The target is a bacterial dTTP/UTP pyrophosphatase.

Here is its sequence: MENQLILASSSPRRQELLKQVKIPFTVRIPAVDESLNKTLDPHEKVAQLALLKGRHVMIENEKEVVLAADTIVAFQNRIFEKPENKEEAKEMITALSGKVHEVYTGVVIKSNQKERVFVEKTEVEFWQLHDEEINSYISSDEPYDKAGGYGIQSIGSMFVKGIKGDYYNVVGLPVSWVVRELQKFLVYPDF

And here is our starting minibinder: SEAEMIARSARRGLEQLRREFSGPEYREQAEEAERNLRRFLRGEDDEVELSVGERTIIYRSPAAR

Every structure and every effect on binding described here is a computer prediction, not a laboratory measurement.

Our first step is Met5Phe, in the binder's first helix, and in the model it appears to impair binding. Methionine rests against the target's Asp41, His43 and Tyr104. Phenylalanine keeps those neighbours and adds Pro42, and new contacts form elsewhere too, so the contacts don't explain the loss. The starting design remains the current lead.

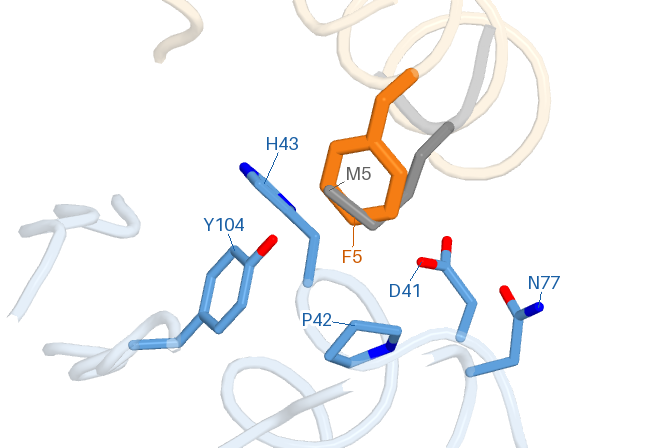
Met5Phe, with the old side chain gray, the new one orange, and the target's Asp41, Pro42, His43 and Tyr104 blue. Dashes in these pictures mark polar contacts in a single prediction; the text goes by what most predictions agree on, which may be fewer bonds.

Next comes Glu49Tyr, on the binder's first strand. Versus the current lead, it is predicted to bind worse. Glutamate forms a salt bridge with the target's Arg116, whereas tyrosine only lies against it. A neutral ring is probably a poor substitute for an opposite charge, and the glutamate stays.

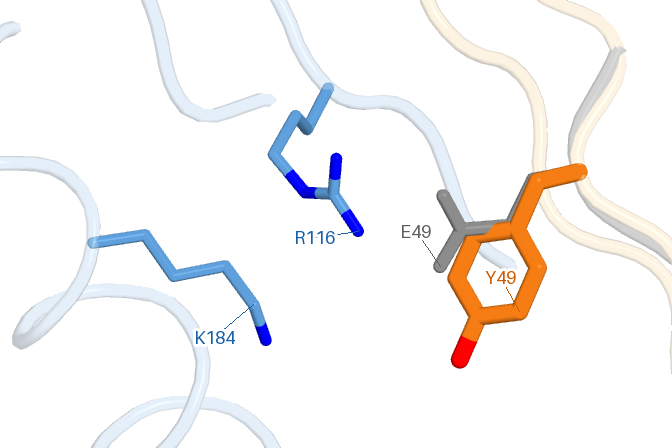
Glu49Tyr beside the target's Arg116 and Lys184.

Back on the helix, the Met5Arg variant is a keeper, with better predicted binding. Methionine's packing gives way to a salt bridge with the target's Glu102 and a hydrogen bond to its Tyr104. Elsewhere, binder Glu49 gains a salt bridge to target Lys184, while binder Arg60 loses one to target Glu120. Arginine plausibly suits this acidic, polar patch, though that doesn't prove the new bonds cause the gain. This variant becomes the current lead.

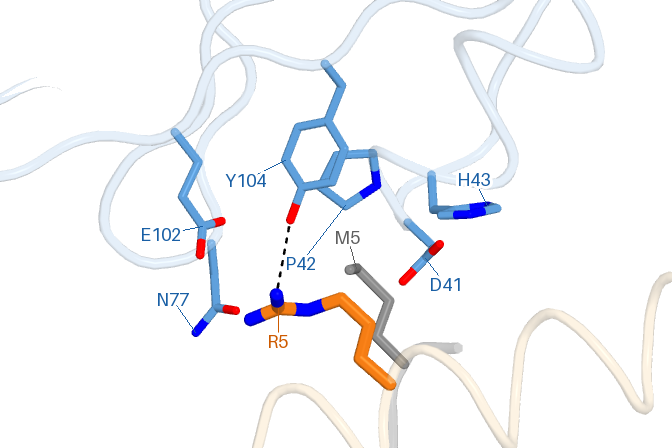
Met5Arg among the target's Asp41, His43, Glu102 and Tyr104.

On the second strand, the Thr56Tyr variant is modelled to engage the target far less strongly than the current lead does. Threonine makes backbone hydrogen bonds with the target's Glu115 and Val117, pairing strand with strand, and leans on Arg116. Tyrosine keeps all that and reaches Lys114 as well, but binder Glu49 loses its bridge to target Lys184. Perhaps the big ring crowds its surroundings. We keep threonine.

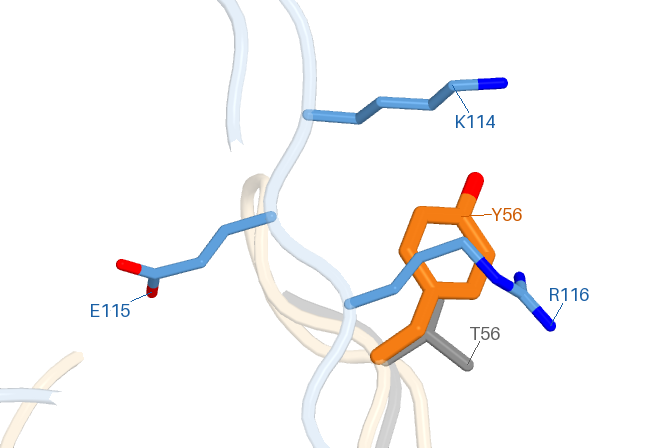
Thr56Tyr alongside the target's Lys114, Glu115 and Arg116.

Further along that strand, Tyr59Glu appears to weaken predicted binding. Tyrosine sits against the target's His43, and glutamate replaces that packing with a hydrogen bond. Even new contacts from the binder's helix, including a salt bridge from Arg8 to target Asp41, don't compensate. The histidine seems to prefer a broad aromatic neighbour, so tyrosine stays.

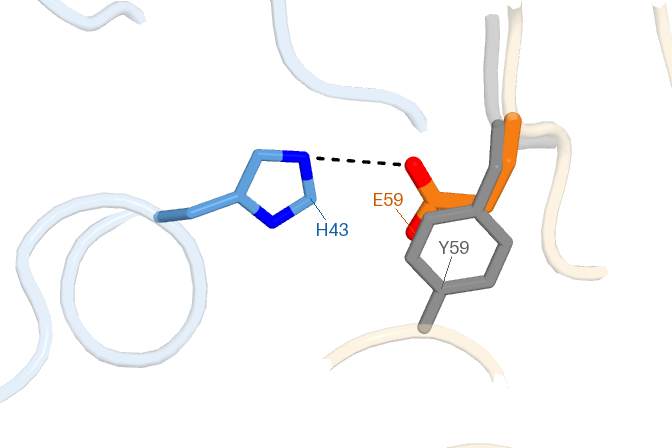
Tyr59Glu next to the target's His43.

Now take Arg5Thr. Compared with the current lead, it is expected to bind about equally well. The short threonine gives up the bonds to the target's Glu102 and Tyr104 and finds no lasting partner. That suggests those bonds matter less than they seem to, and that the earlier gain may have come partly from removing methionine. With nothing gained, arginine remains.

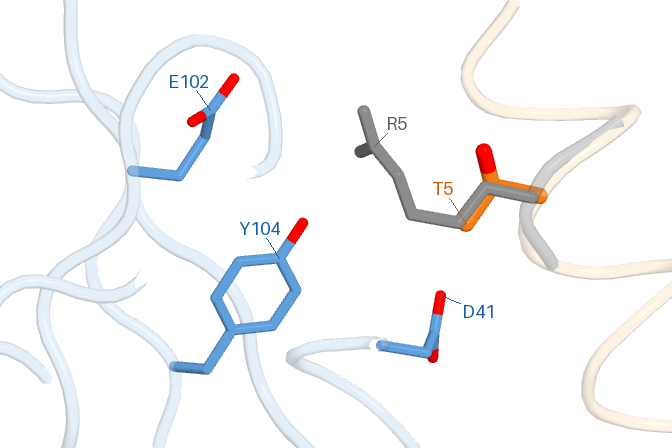
Arg5Thr with the target's Asp41, Glu102 and Tyr104.

At the start of the helix, the Glu2Gln variant brings no real gain or loss in predicted binding. Glutamate forms a salt bridge with the target's Lys121, but also sits near its negatively charged Glu123. Glutamine still touches the lysine and hydrogen bonds to it. Losing an attraction and a repulsion together may roughly cancel, and we carry on with glutamate.

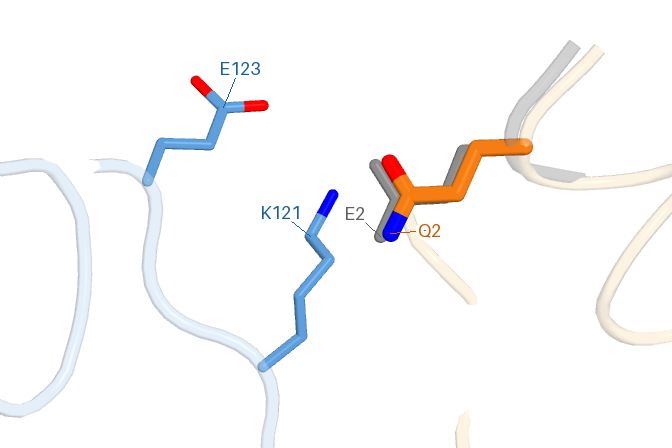
Glu2Gln near the target's Lys121 and Glu123.

The Arg55His variant, on the binder's second strand, is computed to engage the target less strongly than the current lead does. The binder's arginine lies across the target's Leu51 and Val117 and pairs with Glu115, but it is also near a like charge, the target's own Arg55. Histidine hydrogen bonds to that target arginine and touches Glu115, while binder Ser9 loses contact with target His43. The lost packing and salt bridge may outweigh what this polar ring offers, and we leave it behind.

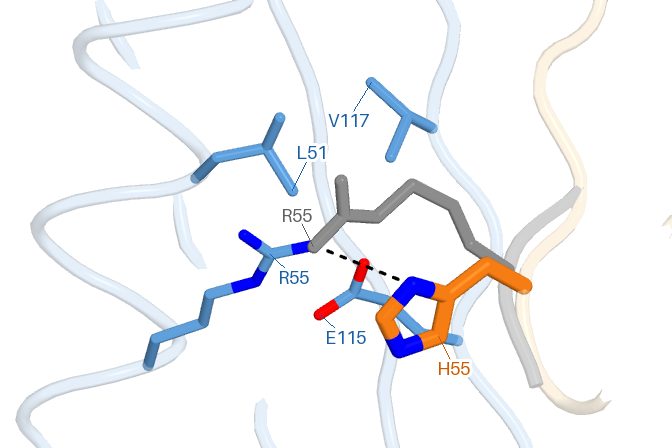
Binder mutation Arg55His among the target's Leu51, Arg55, Glu115 and Val117.

This step repeats Glu49Tyr, now with Arg5 in place, and in the prediction it appears to impair binding severely. Here the glutamate bridges to both Arg116 and Lys184 of the target, while tyrosine merely grazes Arg116. With more charge pairing to give up, the larger penalty makes sense. Glutamate stays again.

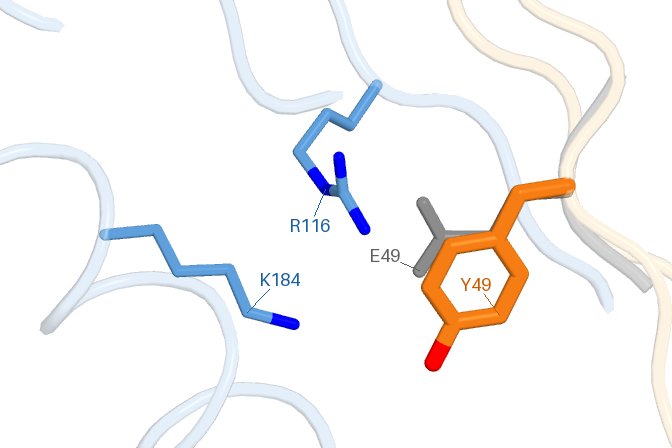
Glu49Tyr with the target's Arg116 and Lys184.

Then we have Thr56Pro. Against the current lead, it is predicted to bind far worse. The model can't place this binder reliably, so we have no new contacts to read. But proline lacks a backbone amide hydrogen and restricts the chain's shape, so it probably disrupts threonine's pairing with the target's Glu115 and Val117. We discard it.

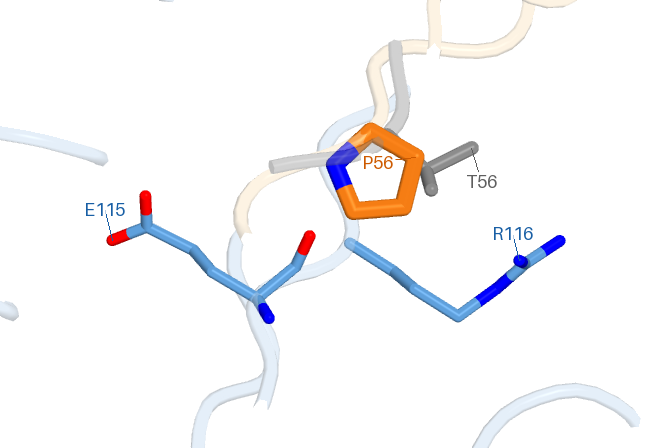
Thr56Pro, laid onto the earlier design's pose, beside the target's Glu115 and Arg116.

The Arg5Asn variant is a draw, with predicted binding about unchanged. Like threonine, asparagine loses the links to the target's Glu102 and Tyr104 and holds no stable contact. Binder Arg55 also slips off target Leu51. Once more a small polar residue seems acceptable here, and the current lead stands.

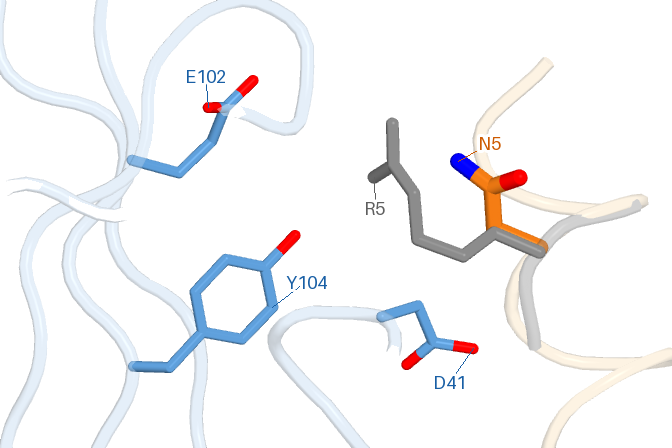
Arg5Asn near the target's Asp41, Glu102 and Tyr104.

Returning to the second strand, the Arg55Leu variant is modelled to engage the target more strongly than the current lead does. Leucine simply rests on the target's Glu115. The salt bridge and the packing with Leu51 and Val117 are gone, but so is the repulsion from the target's Arg55. Meanwhile, binder Glu54 meets target Gln113, and binder Arg60 regains target Glu120. Histidine also removed the repulsion and fared worse, so leucine's shape or nonpolar character presumably matters too. We carry Met5Arg/Arg55Leu forward.

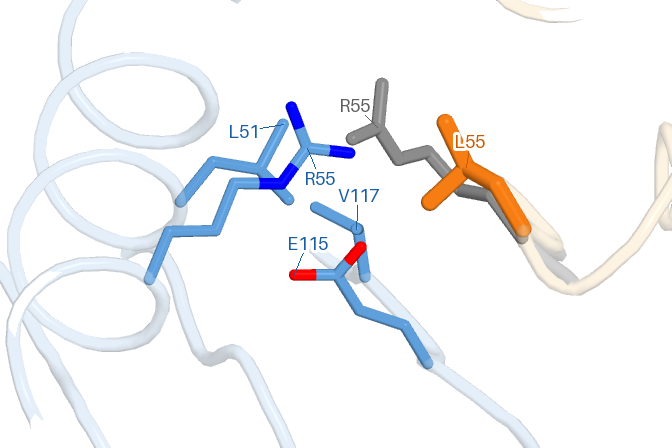
Binder mutation Arg55Leu among the target's Leu51, Arg55, Glu115 and Val117.

At the far end of that strand, Arg60Lys appears to have essentially no effect on computed binding. Lysine keeps arginine's contact with the target's Trp177 but loses the salt bridge to Glu120. That particular bridge looks dispensable, at least when a long, positive side chain remains. We stay with arginine.

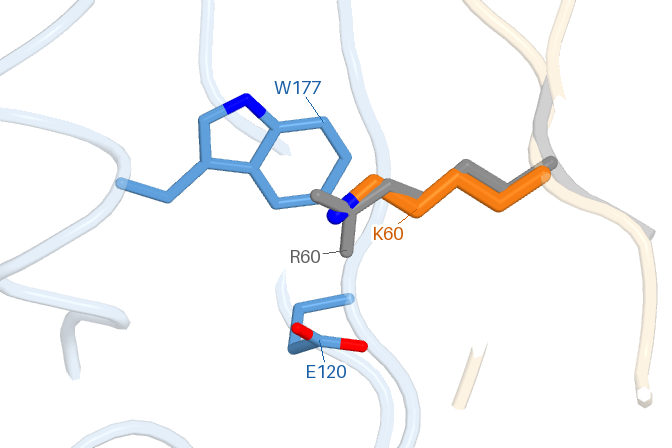
Arg60Lys beside the target's Glu120 and Trp177.

What about Arg60Phe? Versus the current lead, it is expected to bind far worse. Phenylalanine also touches the target's Trp177 and loses Glu120, and binder Glu49 is even relieved of a nearby like charge, target Glu181. So the contacts don't explain the gap between this and lysine. The site may need positive charge or flexibility, and the ring, which has neither, is dropped.

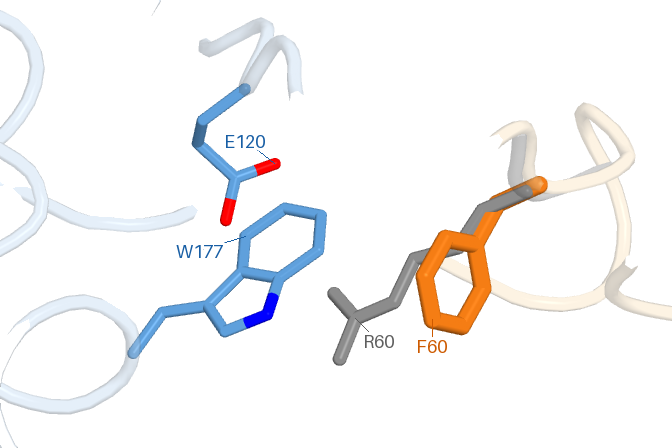
Arg60Phe beside the target's Glu120 and Trp177.

The Glu2Asp variant comes out level, with no clear change in predicted affinity. The shorter aspartate keeps the salt bridge to the target's Lys121 but loses the packing there, and it lies near Glu102 as well as Glu123. Binder Arg5 picks up target His43. Position 2 seems tolerant of these similar polar residues, and glutamate remains.

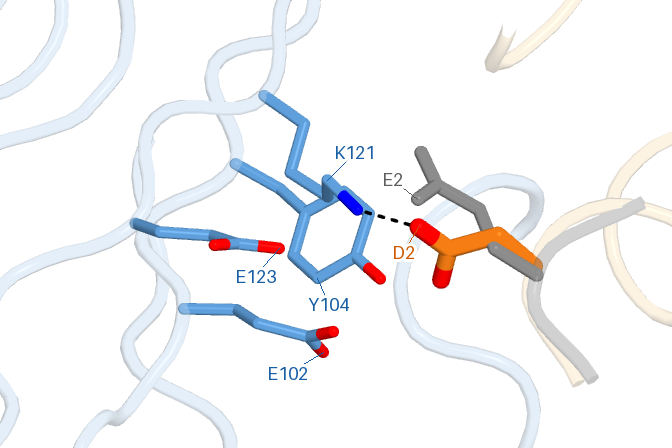
Glu2Asp among the target's Glu102, Tyr104, Lys121 and Glu123.

In the middle of the second strand, the Ile57Phe variant is predicted to engage the target more strongly than the current lead does. Isoleucine only brushes the target's Val117, whereas phenylalanine settles against both Val117 and Leu51. The larger ring likely covers a hydrophobic patch that isoleucine can hardly reach. The binder's helix gains too: Arg5 touches target His43, Ser9 hydrogen bonds to it, and Arg8 bridges to target Asp41. This mutation joins the current lead.

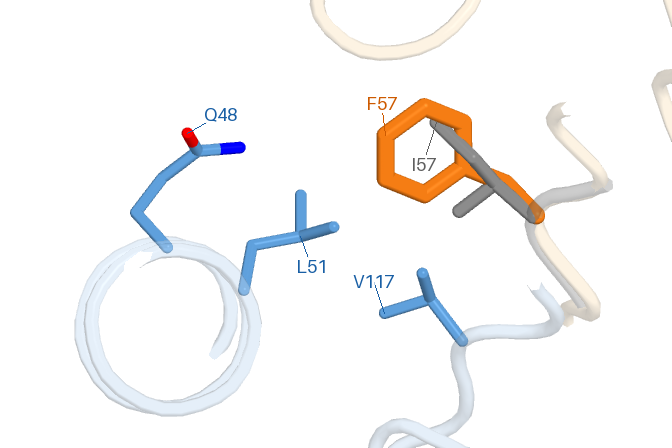
Ile57Phe with the target's Gln48, Leu51 and Val117.

On that background, Arg5Ile appears to leave modelled binding about where it is. Arginine now lies against the target's Asp41, Pro42 and His43, with salt bridges to Asp41 and Glu102 and a hydrogen bond to Tyr104. Isoleucine keeps only the packing on Asp41. A richly connected residue can evidently be replaceable, though we retain the arginine.

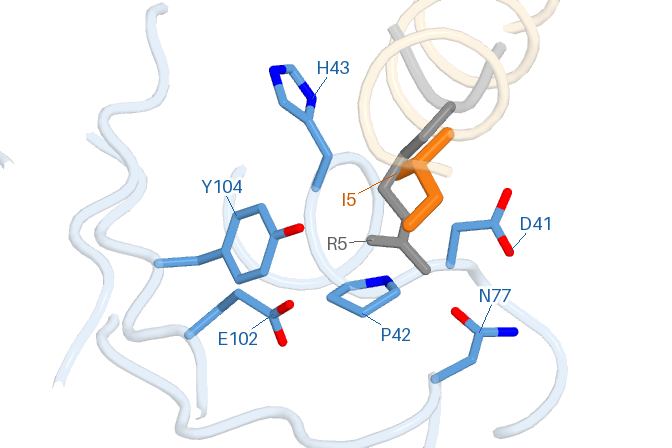
Arg5Ile among the target's Asp41, Pro42, His43, Glu102 and Tyr104.

In the loop before the second strand, we have Glu54Lys. Relative to the current lead, it is predicted to bind about as well. Lysine keeps the backbone hydrogen bond to the target's Glu115 and the contact with Gln113, and adds packing on Asn112 and a hydrogen bond to its backbone. Since reversing the charge changes so little, this position probably contributes mainly through its main chain. Glutamate stays.

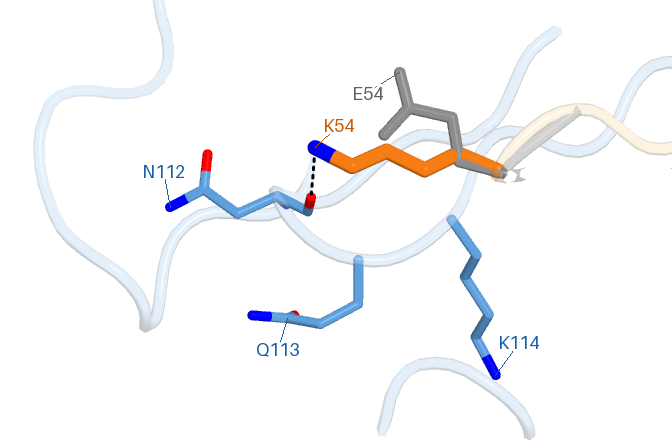
Glu54Lys near the target's Asn112, Gln113 and Lys114.

That leaves Met5Arg/Arg55Leu/Ile57Phe as our best design, with a confidently modelled interface and far better predicted binding than the start.

Here is its sequence: SEAERIARSARRGLEQLRREFSGPEYREQAEEAERNLRRFLRGEDDEVELSVGELTFIYRSPAAR

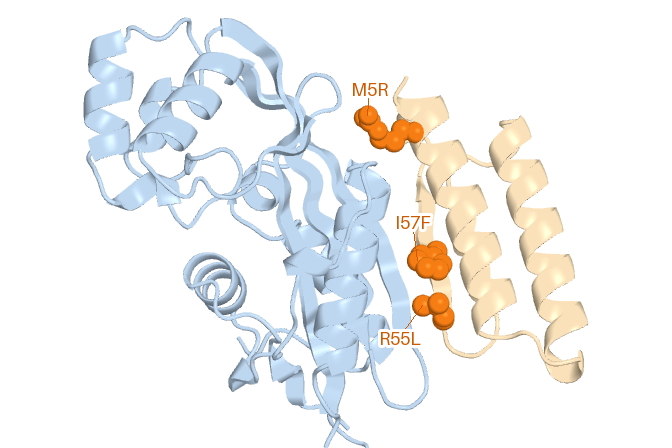
The whole final complex, with the target pale blue, the binder pale orange, and the Met5Arg/Arg55Leu/Ile57Phe side chains as orange spheres.

So what does this target want from a binder? The predictions favor a strand that pairs with the target's Glu115 and Val117 through the backbone of binder positions 54, 56 and 58, with threonine at 56 rather than proline or a bulky tyrosine. Along that strand, they favor leucine over arginine or histidine at 55, phenylalanine at 57 to cover the target's Leu51 and Val117, and tyrosine over glutamate at 59, against its His43.

On the flanks, they favor an acid at binder position 49, facing the target's Arg116 and Lys184, and a long, positive side chain at 60, beside its Trp177. The aromatic replacements tried at those two positions are ones to avoid. Binder positions 2, 5 and 54 are more forgiving in their side chains, although at 5 the predictions favor arginine, or a smaller threonine, asparagine or isoleucine, over methionine and phenylalanine.